# Antibody Fv variants against a Terrabacteria dUTP diphosphatase

Target, dUTP diphosphatase: MRKFEVIKAYLDQNIQKPKRSSKFSAGYDIESAEDLSIAPGEIKKVPTGLKVLMPNDEVLMIYPRSSLGIKKGLITSNAVGVVDSDYYNNLDNEGHLMIPLYNFSKEVVEIKKGERVAQGIFQKYFLTEDDEATEKRLGGFGSTGQ

Starting Fv, numbered sequentially along the heavy (H:) and light (L:) chains: VH: QVQLQESGPGLVAPSQSLSITCTVSGFSLTSYQVNWVRQPPGKGLEWLGMILSPGGTGYNSALKSRLSISKDNSKSQVFLKMNSLHTDDTARYYCARELFEALDYWGQGTTLTVSS VL: DIVLTQSPASLSASVGETVTITCRASGNIFDDLAWYQQKQGKSPQLLVYYADVLADGVPSRFSGSGSGTQYSLKINSLQPEDFGSYYCQHSHDDSYTFGGGTKLEIK

Folding the sequences together gives this model.
């Protein structure tokens, strides 16, 4: 079971769920949910209005878009984001996916609602042989509310 | 109101240089890239190049050796320069704002005639 | 450089008909494709961006579709004001290209 959902705070905002740009591309295009400005040298978390449900053995990796770097002087401040399956519906922010962008230009940069700011790829992940979290491996955070 | 207005010489002799100014209002050149596009009479649109928010440029590879795009953010002006003009450079020249990786606002264009 | 091949180069249709214009890219452009309408003597106007998102104020009879290297603009229930030329354009990376254009004539 793998899907993007709109969080409650954005249900009336006409948030478009991410789609892939071609039949064989892996990345889902993630859009800004709001208009915002990023000052030179500032890191700003760009809201997406989305949360993501995925199996416990998967991770959503968030990659930068080359066009933001080339065209606007923005990069993801964490290089590649790691979204764990247990982030979904957490009590602090409902699992709201936010994209931290760093403005390395010398000018204020504006992002408009609907602009593509990142791409997401679902991947499987594996544990080391001596992993110490064995009681959580099969039932993880996703099993606690079931 | 987003507006772009091109201003140029109108008529230029072959081998001379072109200089066109795009004056913008309703948005900041530090936040949006601006593109240059031309259209010869009775023909299609041809992309010339762009100037990016941080100030970098991109050019049509076939014209790159003759083109220069620059801007003055404080004057809200973008400049197109083209050297070594030919009669084939006769066209209407447009500047346009880029948003959503598309050209959402266009100027009315200015006509350049290159006559021998 | 990515080449856009737009077809047909011209077409005629009657009011009320549905027409489709195609744009083929020589490489994947990842939905970085826009459609423009240009009426005689006027500047181009944006119709569609991101391959399938209608620009503000564009009538719902227009629609874009496609992915990868194959894209289309569809005009349902053609109106007299739809006469003009149509262009696709890719904005993938830092070197843009327009298609050759389609002249739409309404009978």
């Amino acid at each position: 079971m793998r899907k993007f959902e709109v969080i409650k705070a954005y249900l009336d905002q006409n948030i478009q769920k991410p789609k892939r740009s071609s039949k064989f591309s892996a990345g889902y295009d993630i859009e800004s949910a709001e208009d915002l400005s990023i000052a030179p040298g500032e890191i700003k978390k760009v809201p997406t209005g989305l949360k993501v449900l995925m199996p416990n053995d998967e991770v959503l990796m968030i990659y930068p878009r080359s066009s933001l770097g080339i065209k606007k002087g923005l990069i993801t401040s964490n290089a590649v984001g790691v979204v764990d399956s247990d982030y979904y519906n957490n009590l602090d922010n409902e699992g709201h996916l936010m994209i931290p962008l760093y403005n390395f230009s010398k000018e204020v940069v504006e992002i408009k609602k609907g602009e593509r700011v990142a791409q997401g790829i679902f991947q499987k992940y594996f544990l080391t042989e001596d992993d110490e979290a064995t009681e959580k491996r099969l039932g993880g955070f996703g099993s606690t509310g079931q | 109101q987003v507006q772009l207005q091109e201003s140029g010489p109108g008529l230029v002799a072959p081998s001379q240089s072109l200089s066109i100014t795009c004056t913008v209002s309703g948005f900041s050149l530090t936040s949006y890239q601006v593109n240059w596009v031309r259209q010869p009479p009775g023909k299609g649109l041809e992309w010339l190049g762009m100037i990016l928010s941080p100030g970098g440029t991109g050019y049509n590879s076939a014209l790159k050796s003759r083109l220069s795009i620059s801007k003055d953010n404080s004057k809200s002006q973008v400049f197109l320069k083209m050297n070594s003009l030919h009669t084939d450079d006769t066209a209407r020249y447009y500047c346009a704002r880029e948003l959503f990786e598309a050209l959402d606002y266009w100027g009315q264009g200015t006509t350049l005639t290159v006559s021998s | 450089d990515i080449v856009l091949t737009q077809s047909p180069a011209s077409l005629s249709a009657s009011v009320g008909e549905t027409v489709t214009i195609t744009c083929r890219a020589s490489g994947n452009i990842f939905d970085d494709l826009a459609w423009y309408q240009q009426k005689q003597g006027k500047s181009p106007q944006l119709l569609v961006y991101y391959a399938d998102v209608l620009a503000d104020g564009v009538p719902s009879r227009f629609s874009g579709s496609g992915s990868g290297t194959q894209y289309s603009l569809k005009i349902n229930s053609l109106q007299p004001e739809d006469f003009g030329s149509y262009y696709c354009q890719h904005s993938h990376d830092d070197s843009y290209t327009f298609g050759g254009g389609t002249k739409l004539e309404i009978k």

All structures and outcomes here were computed by structure prediction, not measured in an assay.

## Variant 1

Asparagine went in place of H:Ser31 (CDR-H1), which lay against target Glu110. In CDR-L3, aspartate replaced L:Ser91 and threonine replaced L:Tyr96, both hydrogen-bonded to target Lys71, the serine through its backbone. Predicted affinity fell sharply. No reliable pose emerged, though losing the tyrosine ring beside Lys71 may have contributed.

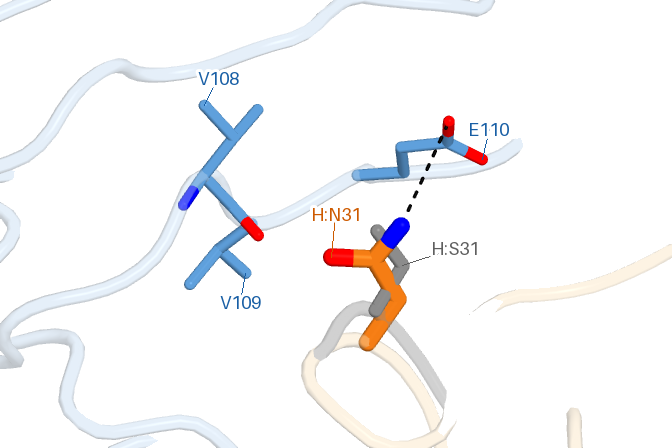
Asparagine in place of H:Ser31 near target Val108 and Glu110, with the old side chain gray, the new one orange and target residues blue. These views use one predicted model apiece and draw its polar contacts as dashes; only those that persist from model to model count as bonds in the text.

## Variant 2

In CDR-H1, histidine replaced H:Tyr32, which grazed target Glu110 and Lys112, and isoleucine replaced H:Gln33, which grazed target Lys71 and Lys72. Tyrosine went in place of L:Asp52 (CDR-L2), a salt-bridge partner of target Lys19. The variant scored far below the starting design. Its placement was too uncertain to reveal why.

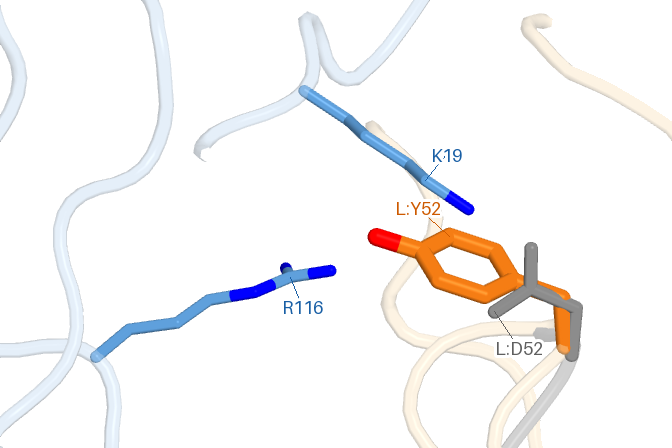
Tyrosine in place of L:Asp52, with target Lys19 and Arg116.

## Variant 3

This variant had glutamate in place of H:Tyr32, at the fringe of target Glu110 and Lys112, and leucine in place of L:Asp31 (CDR-L1), which rested on target Ser21. Predicted binding was reduced. The complex could not be modelled reliably, leaving the cause open.

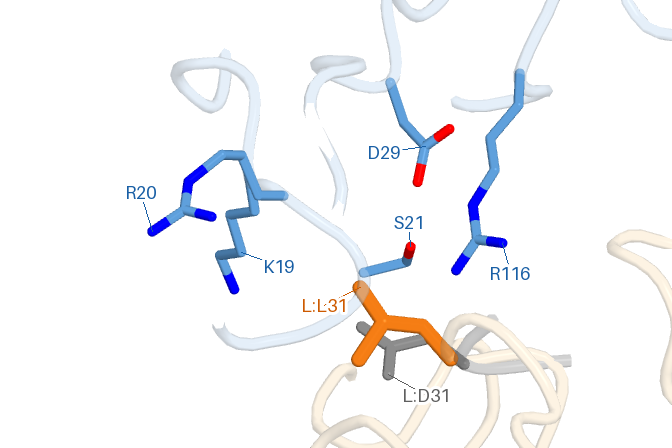
Leucine in place of L:Asp31, with target Ser21, Asp29 and Arg116.

## Variant 4

Valine replaced H:Ser31, next to target Glu110, and aspartate replaced L:Phe30 (CDR-L1), which packed against target Ser21. Predicted affinity fell steeply, and the starting Fv remained the working design. Without a dependable pose, neither mutation could be singled out.

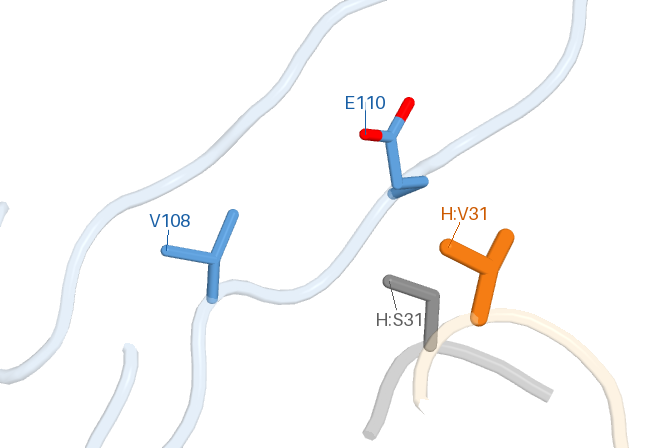
Valine in place of H:Ser31, with target Val108 and Glu110.

## Variant 5

Valine went in place of H:Pro54 (CDR-H2), which sat against target Lys72 and Ser105. Aspartate replaced H:Leu99 (CDR-H3), which packed against target Lys112, and glutamate replaced L:Asp93 (CDR-L3), which only brushed target Lys71. Predicted binding was improved, and all three mutations entered the working design.

H:Val54 kept the proline's contacts, while H:Asp99 added a salt bridge to the packing against Lys112. The longer L:Glu93 hydrogen-bonded to target Ser66 and, along with L:Asp94, lay against target Ile70. Charge pairing and extra reach probably outweighed two drawbacks: H:Arg97 came near the like-charged Lys112, and H:Ser31 loosened from target Glu110.

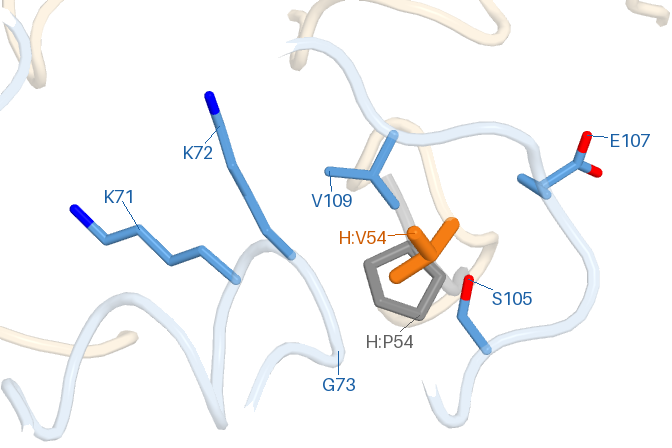
Valine in place of H:Pro54, with target Lys72, Ser105 and Glu107.

## Variant 6

Isoleucine replaced H:Ser31 and phenylalanine replaced L:Asp52. By this stage the old residues made only glancing contact with target Glu110 and Lys19, respectively. Predicted affinity rose, and both mutations were kept.

H:Ile31 packed against Glu110 and L:Phe52 against Lys19. Glutamate and lysine have hydrocarbon stems beneath their charged tips, which these larger nonpolar side chains may have covered. Their separate contributions were not tested.

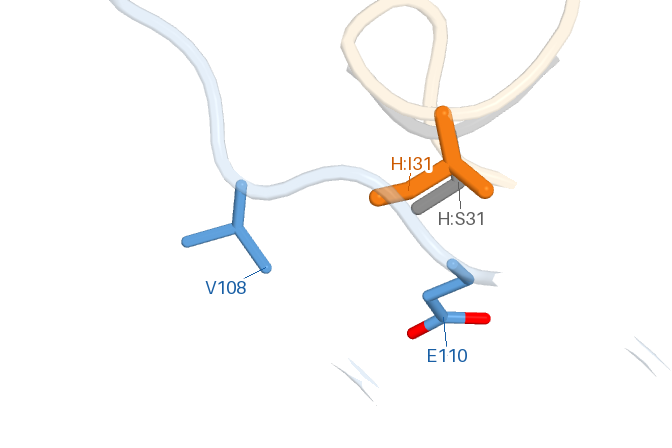
Isoleucine in place of H:Ser31, with target Val108 and Glu110.

## Variant 7

Glycine replaced H:Asp99, the salt-bridge partner of target Lys112. Phenylalanine replaced L:Tyr50 (CDR-L2), which packed against target Arg116 and hydrogen-bonded to its backbone, and tyrosine replaced L:Phe52, beside target Lys19. The result scored far below the working design. No trustworthy pose was found, but removing both the carboxylate and the L:Tyr50 hydroxyl was plausibly costly.

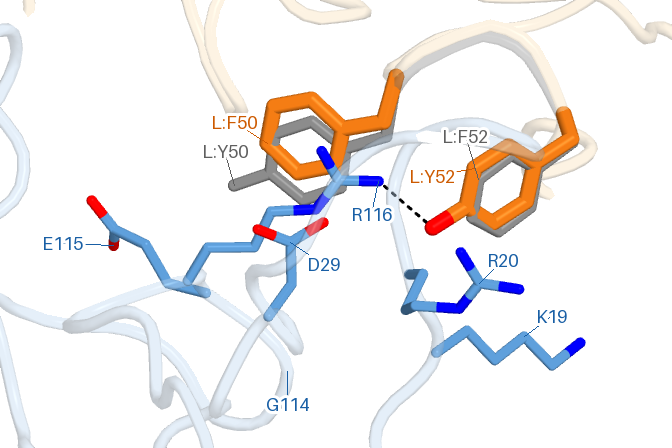
Phenylalanine in place of L:Tyr50 and tyrosine in place of L:Phe52, with target Lys19 and Arg116.

## Variant 8

Valine went in place of H:Phe100 (CDR-H3), which spread across target Lys112, Gly114 and Glu115, and arginine in place of L:Phe52, on target Lys19. Predicted binding was greatly reduced. The pose was unresolved; valine may have been too small to cover the patch, and arginine may have repelled the lysine.

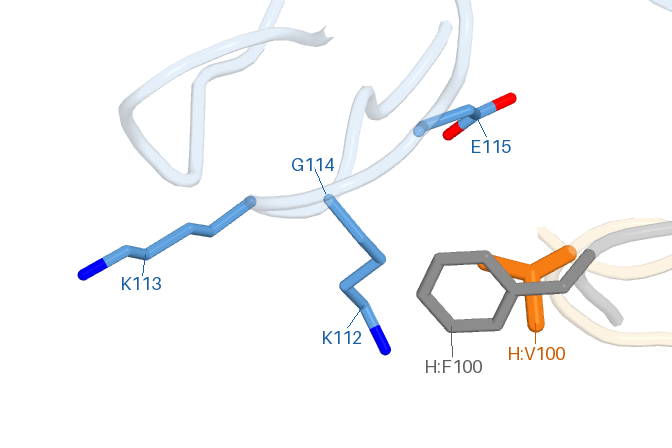
Valine in place of H:Phe100, with target Lys112, Gly114 and Glu115.

## Variant 9

Serine replaced L:Tyr50, the partner of target Arg116, and tyrosine replaced L:Ser91, whose backbone bonded to target Lys71. Predicted affinity fell a long way. With no reliable complex to inspect, lost ring packing at L:50 and crowding at L:91 were only possibilities.

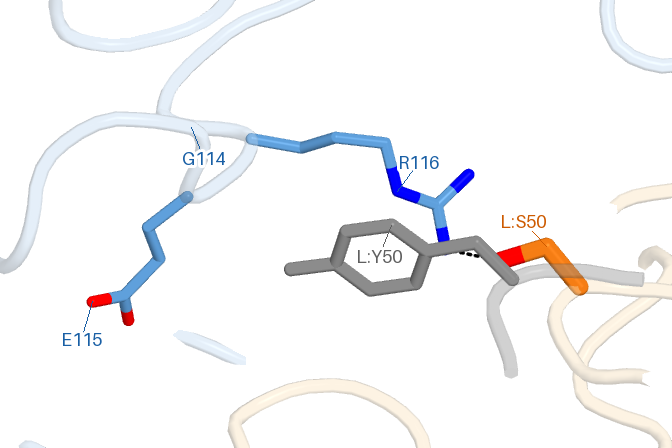
Serine in place of L:Tyr50, with target Gly114, Glu115 and Arg116.

## Variant 10

The mutations were isoleucine in place of H:Leu52 (CDR-H2), which lay against target Lys71, and tryptophan in place of L:Tyr50, on target Arg116. This pair scored far below the working design and gave no credible pose. Both kept their broad chemical character, hinting that shape mattered at one site or both.

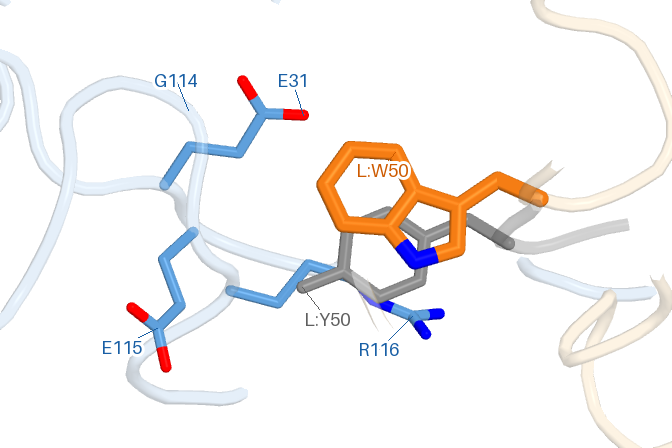
Tryptophan in place of L:Tyr50, with target Glu31, Glu115 and Arg116.

## Variant 11

Glycine replaced H:Ile31, which covered target Glu110, and serine replaced H:Val54, which met target Lys72 and Ser105. Predicted binding was reduced. H:Gly31 held no consistent contact, H:Ser54 merely brushed target Glu107, and H:Thr30 came away from that glutamate. The smaller residues apparently left this edge underpacked.

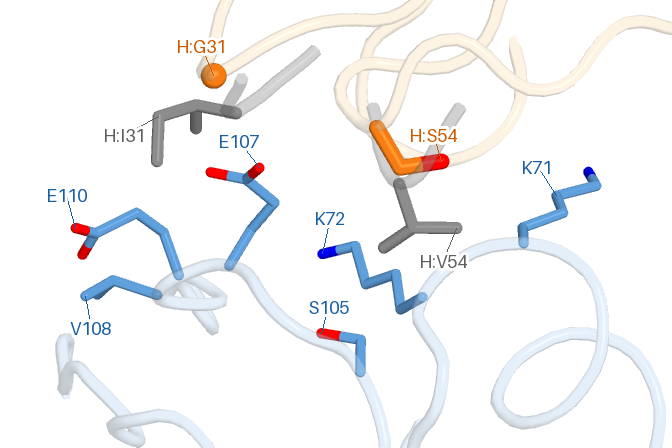
Serine in place of H:Val54 and glycine in place of H:Ile31, with target Lys72, Ser105, Glu107 and Glu110.

## Variant 12

Histidine went in place of H:Thr30 (CDR-H1), which rested on target Glu107, and alanine in place of L:Tyr50, which engaged target Arg116. Predicted affinity fell. H:His30 formed a hydrogen bond to Glu107, but L:Ala50 scarcely reached Arg116. The new bond probably could not repay the loss of the tyrosine's packing and hydrogen bond.

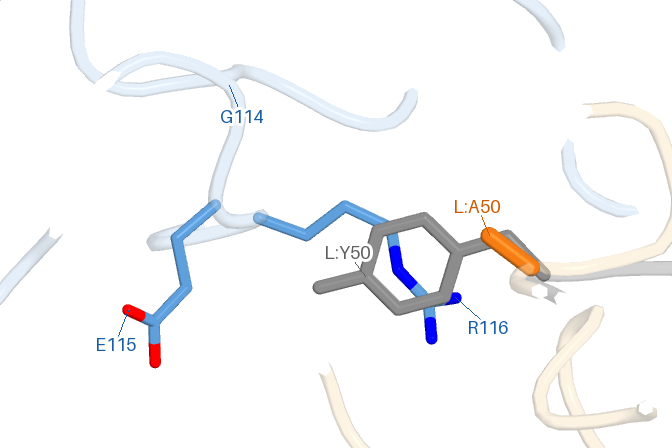
Alanine in place of L:Tyr50, with target Gly114, Glu115 and Arg116.

## Variant 13

Glutamine replaced H:Glu98 (CDR-H3), which formed a salt bridge with target Lys71, and tyrosine replaced L:Phe52, against target Lys19. The variant scored below the working design.

L:Tyr52 stayed on Lys19 and gained a hydrogen bond to target Arg116, whereas neutral H:Gln98 hardly met Lys71. H:Glu101 also lost its salt bridge to target Arg65, and L:Glu93 its hydrogen bonds to target Ser66 and Ser67. Removing the charge may have loosened this whole polar network.

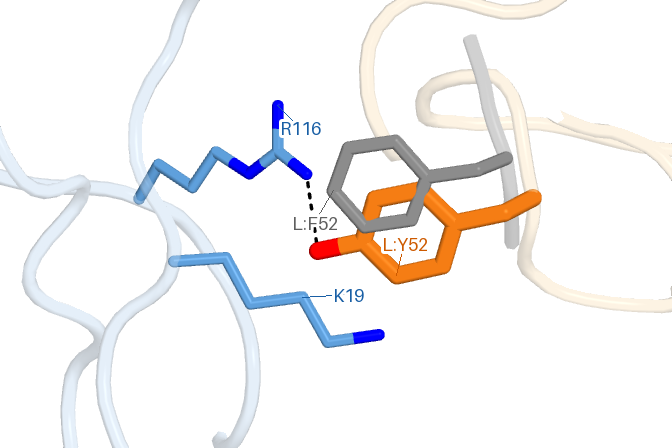
Tyrosine in place of L:Phe52, with target Lys19 and Arg116.

## Variant 14

Phenylalanine replaced L:Tyr50, hydrogen-bonded to the backbone of target Arg116, and lysine replaced L:Phe52, next to target Lys19. Predicted binding was severely reduced. Although the pose was undetermined, the missing hydroxyl and a positive charge near Lys19 were both reasonable suspects.

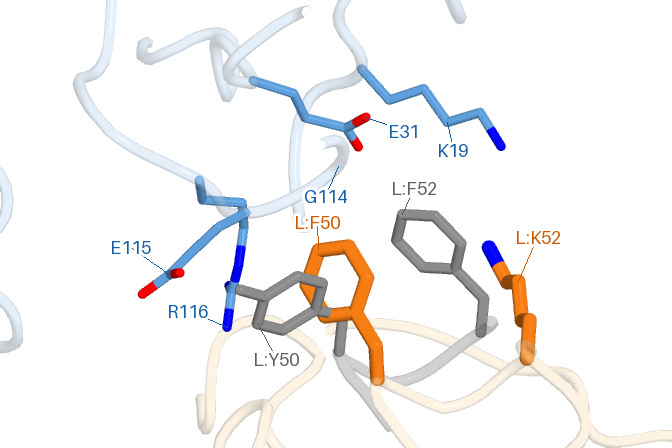
Phenylalanine in place of L:Tyr50 and lysine in place of L:Phe52, with target Lys19 and Arg116.

## Variant 15

Aspartate went in place of L:Phe30, whose backbone by now hydrogen-bonded to target Arg116. Glycine went in place of L:Asp31, which lay on target Ser21 and near the like-charged target Asp29. Predicted affinity rose, and both mutations joined the working design.

Each new residue only skimmed Ser21 and Arg116, so added contacts did not explain the gain. Relief of repulsion from Asp29, or a more flexible loop, may have helped. Context seemed important: leucine at L:31 had also removed the charge in variant 3, and L:Asp30 had appeared in variant 4, yet both lost ground alongside other mutations.

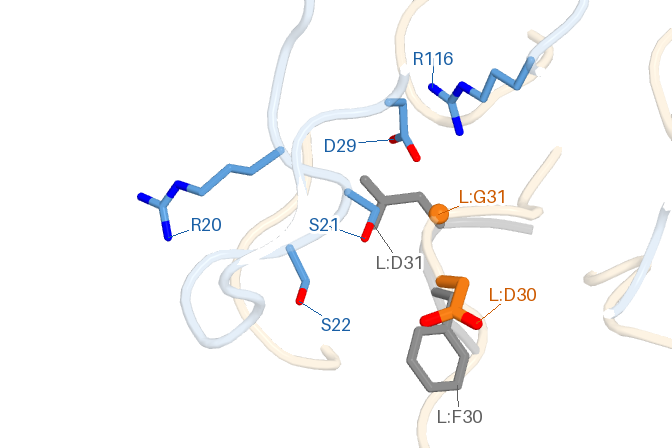
Glycine in place of L:Asp31 and aspartate in place of L:Phe30, with target Ser21, Asp29 and Arg116.

## Variant 16

Asparagine replaced L:Phe52, on target Lys19, and serine replaced L:Tyr96, which packed against and hydrogen-bonded to target Lys71. Predicted binding was reduced.

L:Asn52 barely reached Lys19, L:Ser96 kept no stable contact, and L:Ser91 lost its backbone bond to Lys71. H:Leu52 gained packing on target Ile70, while H:Ser53 and H:Glu101 gained hydrogen bonds to the Lys71 backbone and target Ser67, respectively. These evidently did not make up for the two missing rings.

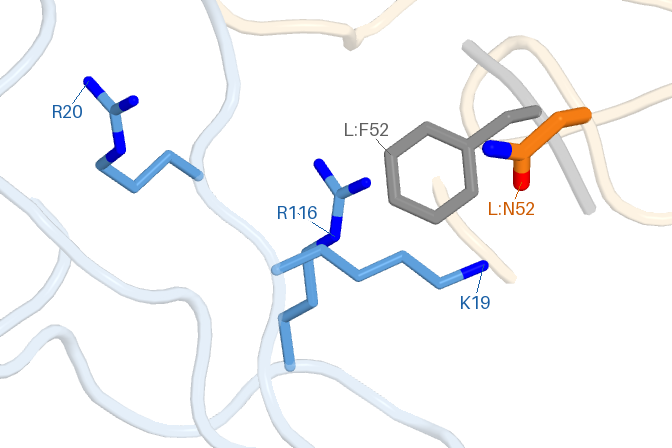
Asparagine in place of L:Phe52, with target Lys19, Arg20 and Arg116.

## Final design

Variant 15 was the best overall, combining H:Ile31, H:Val54, H:Asp99, L:Asp30, L:Gly31, L:Phe52 and L:Glu93. It scored far above the start, with a moderately confident predicted interface.

Final sequence: VH: QVQLQESGPGLVAPSQSLSITCTVSGFSLTIYQVNWVRQPPGKGLEWLGMILSVGGTGYNSALKSRLSISKDNSKSQVFLKMNSLHTDDTARYYCAREDFEALDYWGQGTTLTVSS VL: DIVLTQSPASLSASVGETVTITCRASGNIDGDLAWYQQKQGKSPQLLVYYAFVLADGVPSRFSGSGSGTQYSLKINSLQPEDFGSYYCQHSHEDSYTFGGGTKLEIK

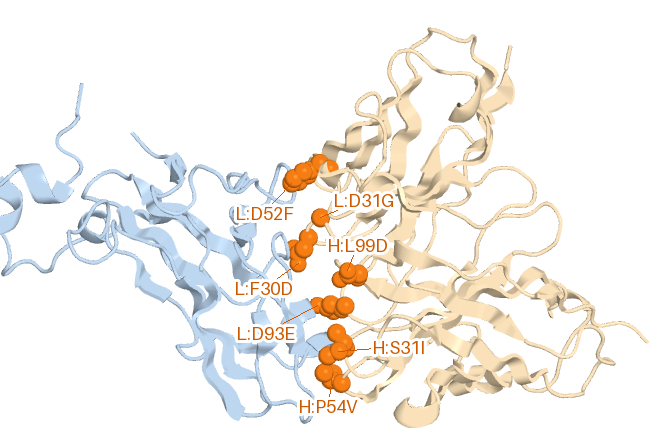
The final complex, with the target pale blue, the binder pale orange and side chains that differ from the start as orange spheres.

## What the predictions favored

The site was rich in lysine and arginine, and the predictions favored acids facing those charges. H:Glu98 and H:Glu101 paired with target Lys71, H:Glu101 and L:Asp32 with target Arg65, and H:Asp99 with target Lys112. L:Glu93 extended the interface to target Ser66 and Ile70.

Aromatic residues supplied much of the packing: L:Tyr50 on target Arg116, L:Tyr96 on Lys71, L:Phe52 on target Lys19, and H:Phe100 across target Lys112, Gly114 and Glu115. Every variant that replaced L:Tyr50 scored lower, suggesting that both ring and hydroxyl mattered. At the heavy-chain edge, branched nonpolar residues were favored, with H:Ile31 on target Glu110 and H:Val54 on target Lys72 and Ser105, although valine at H:31 appeared in a much poorer variant.

The predictions argued against neutralizing the CDR-H3 acids, shrinking the packing residues, placing a positive charge at L:52 and, more tentatively, keeping an acid at L:31 near target Asp29. Because every variant combined mutations, each preference remained an inference.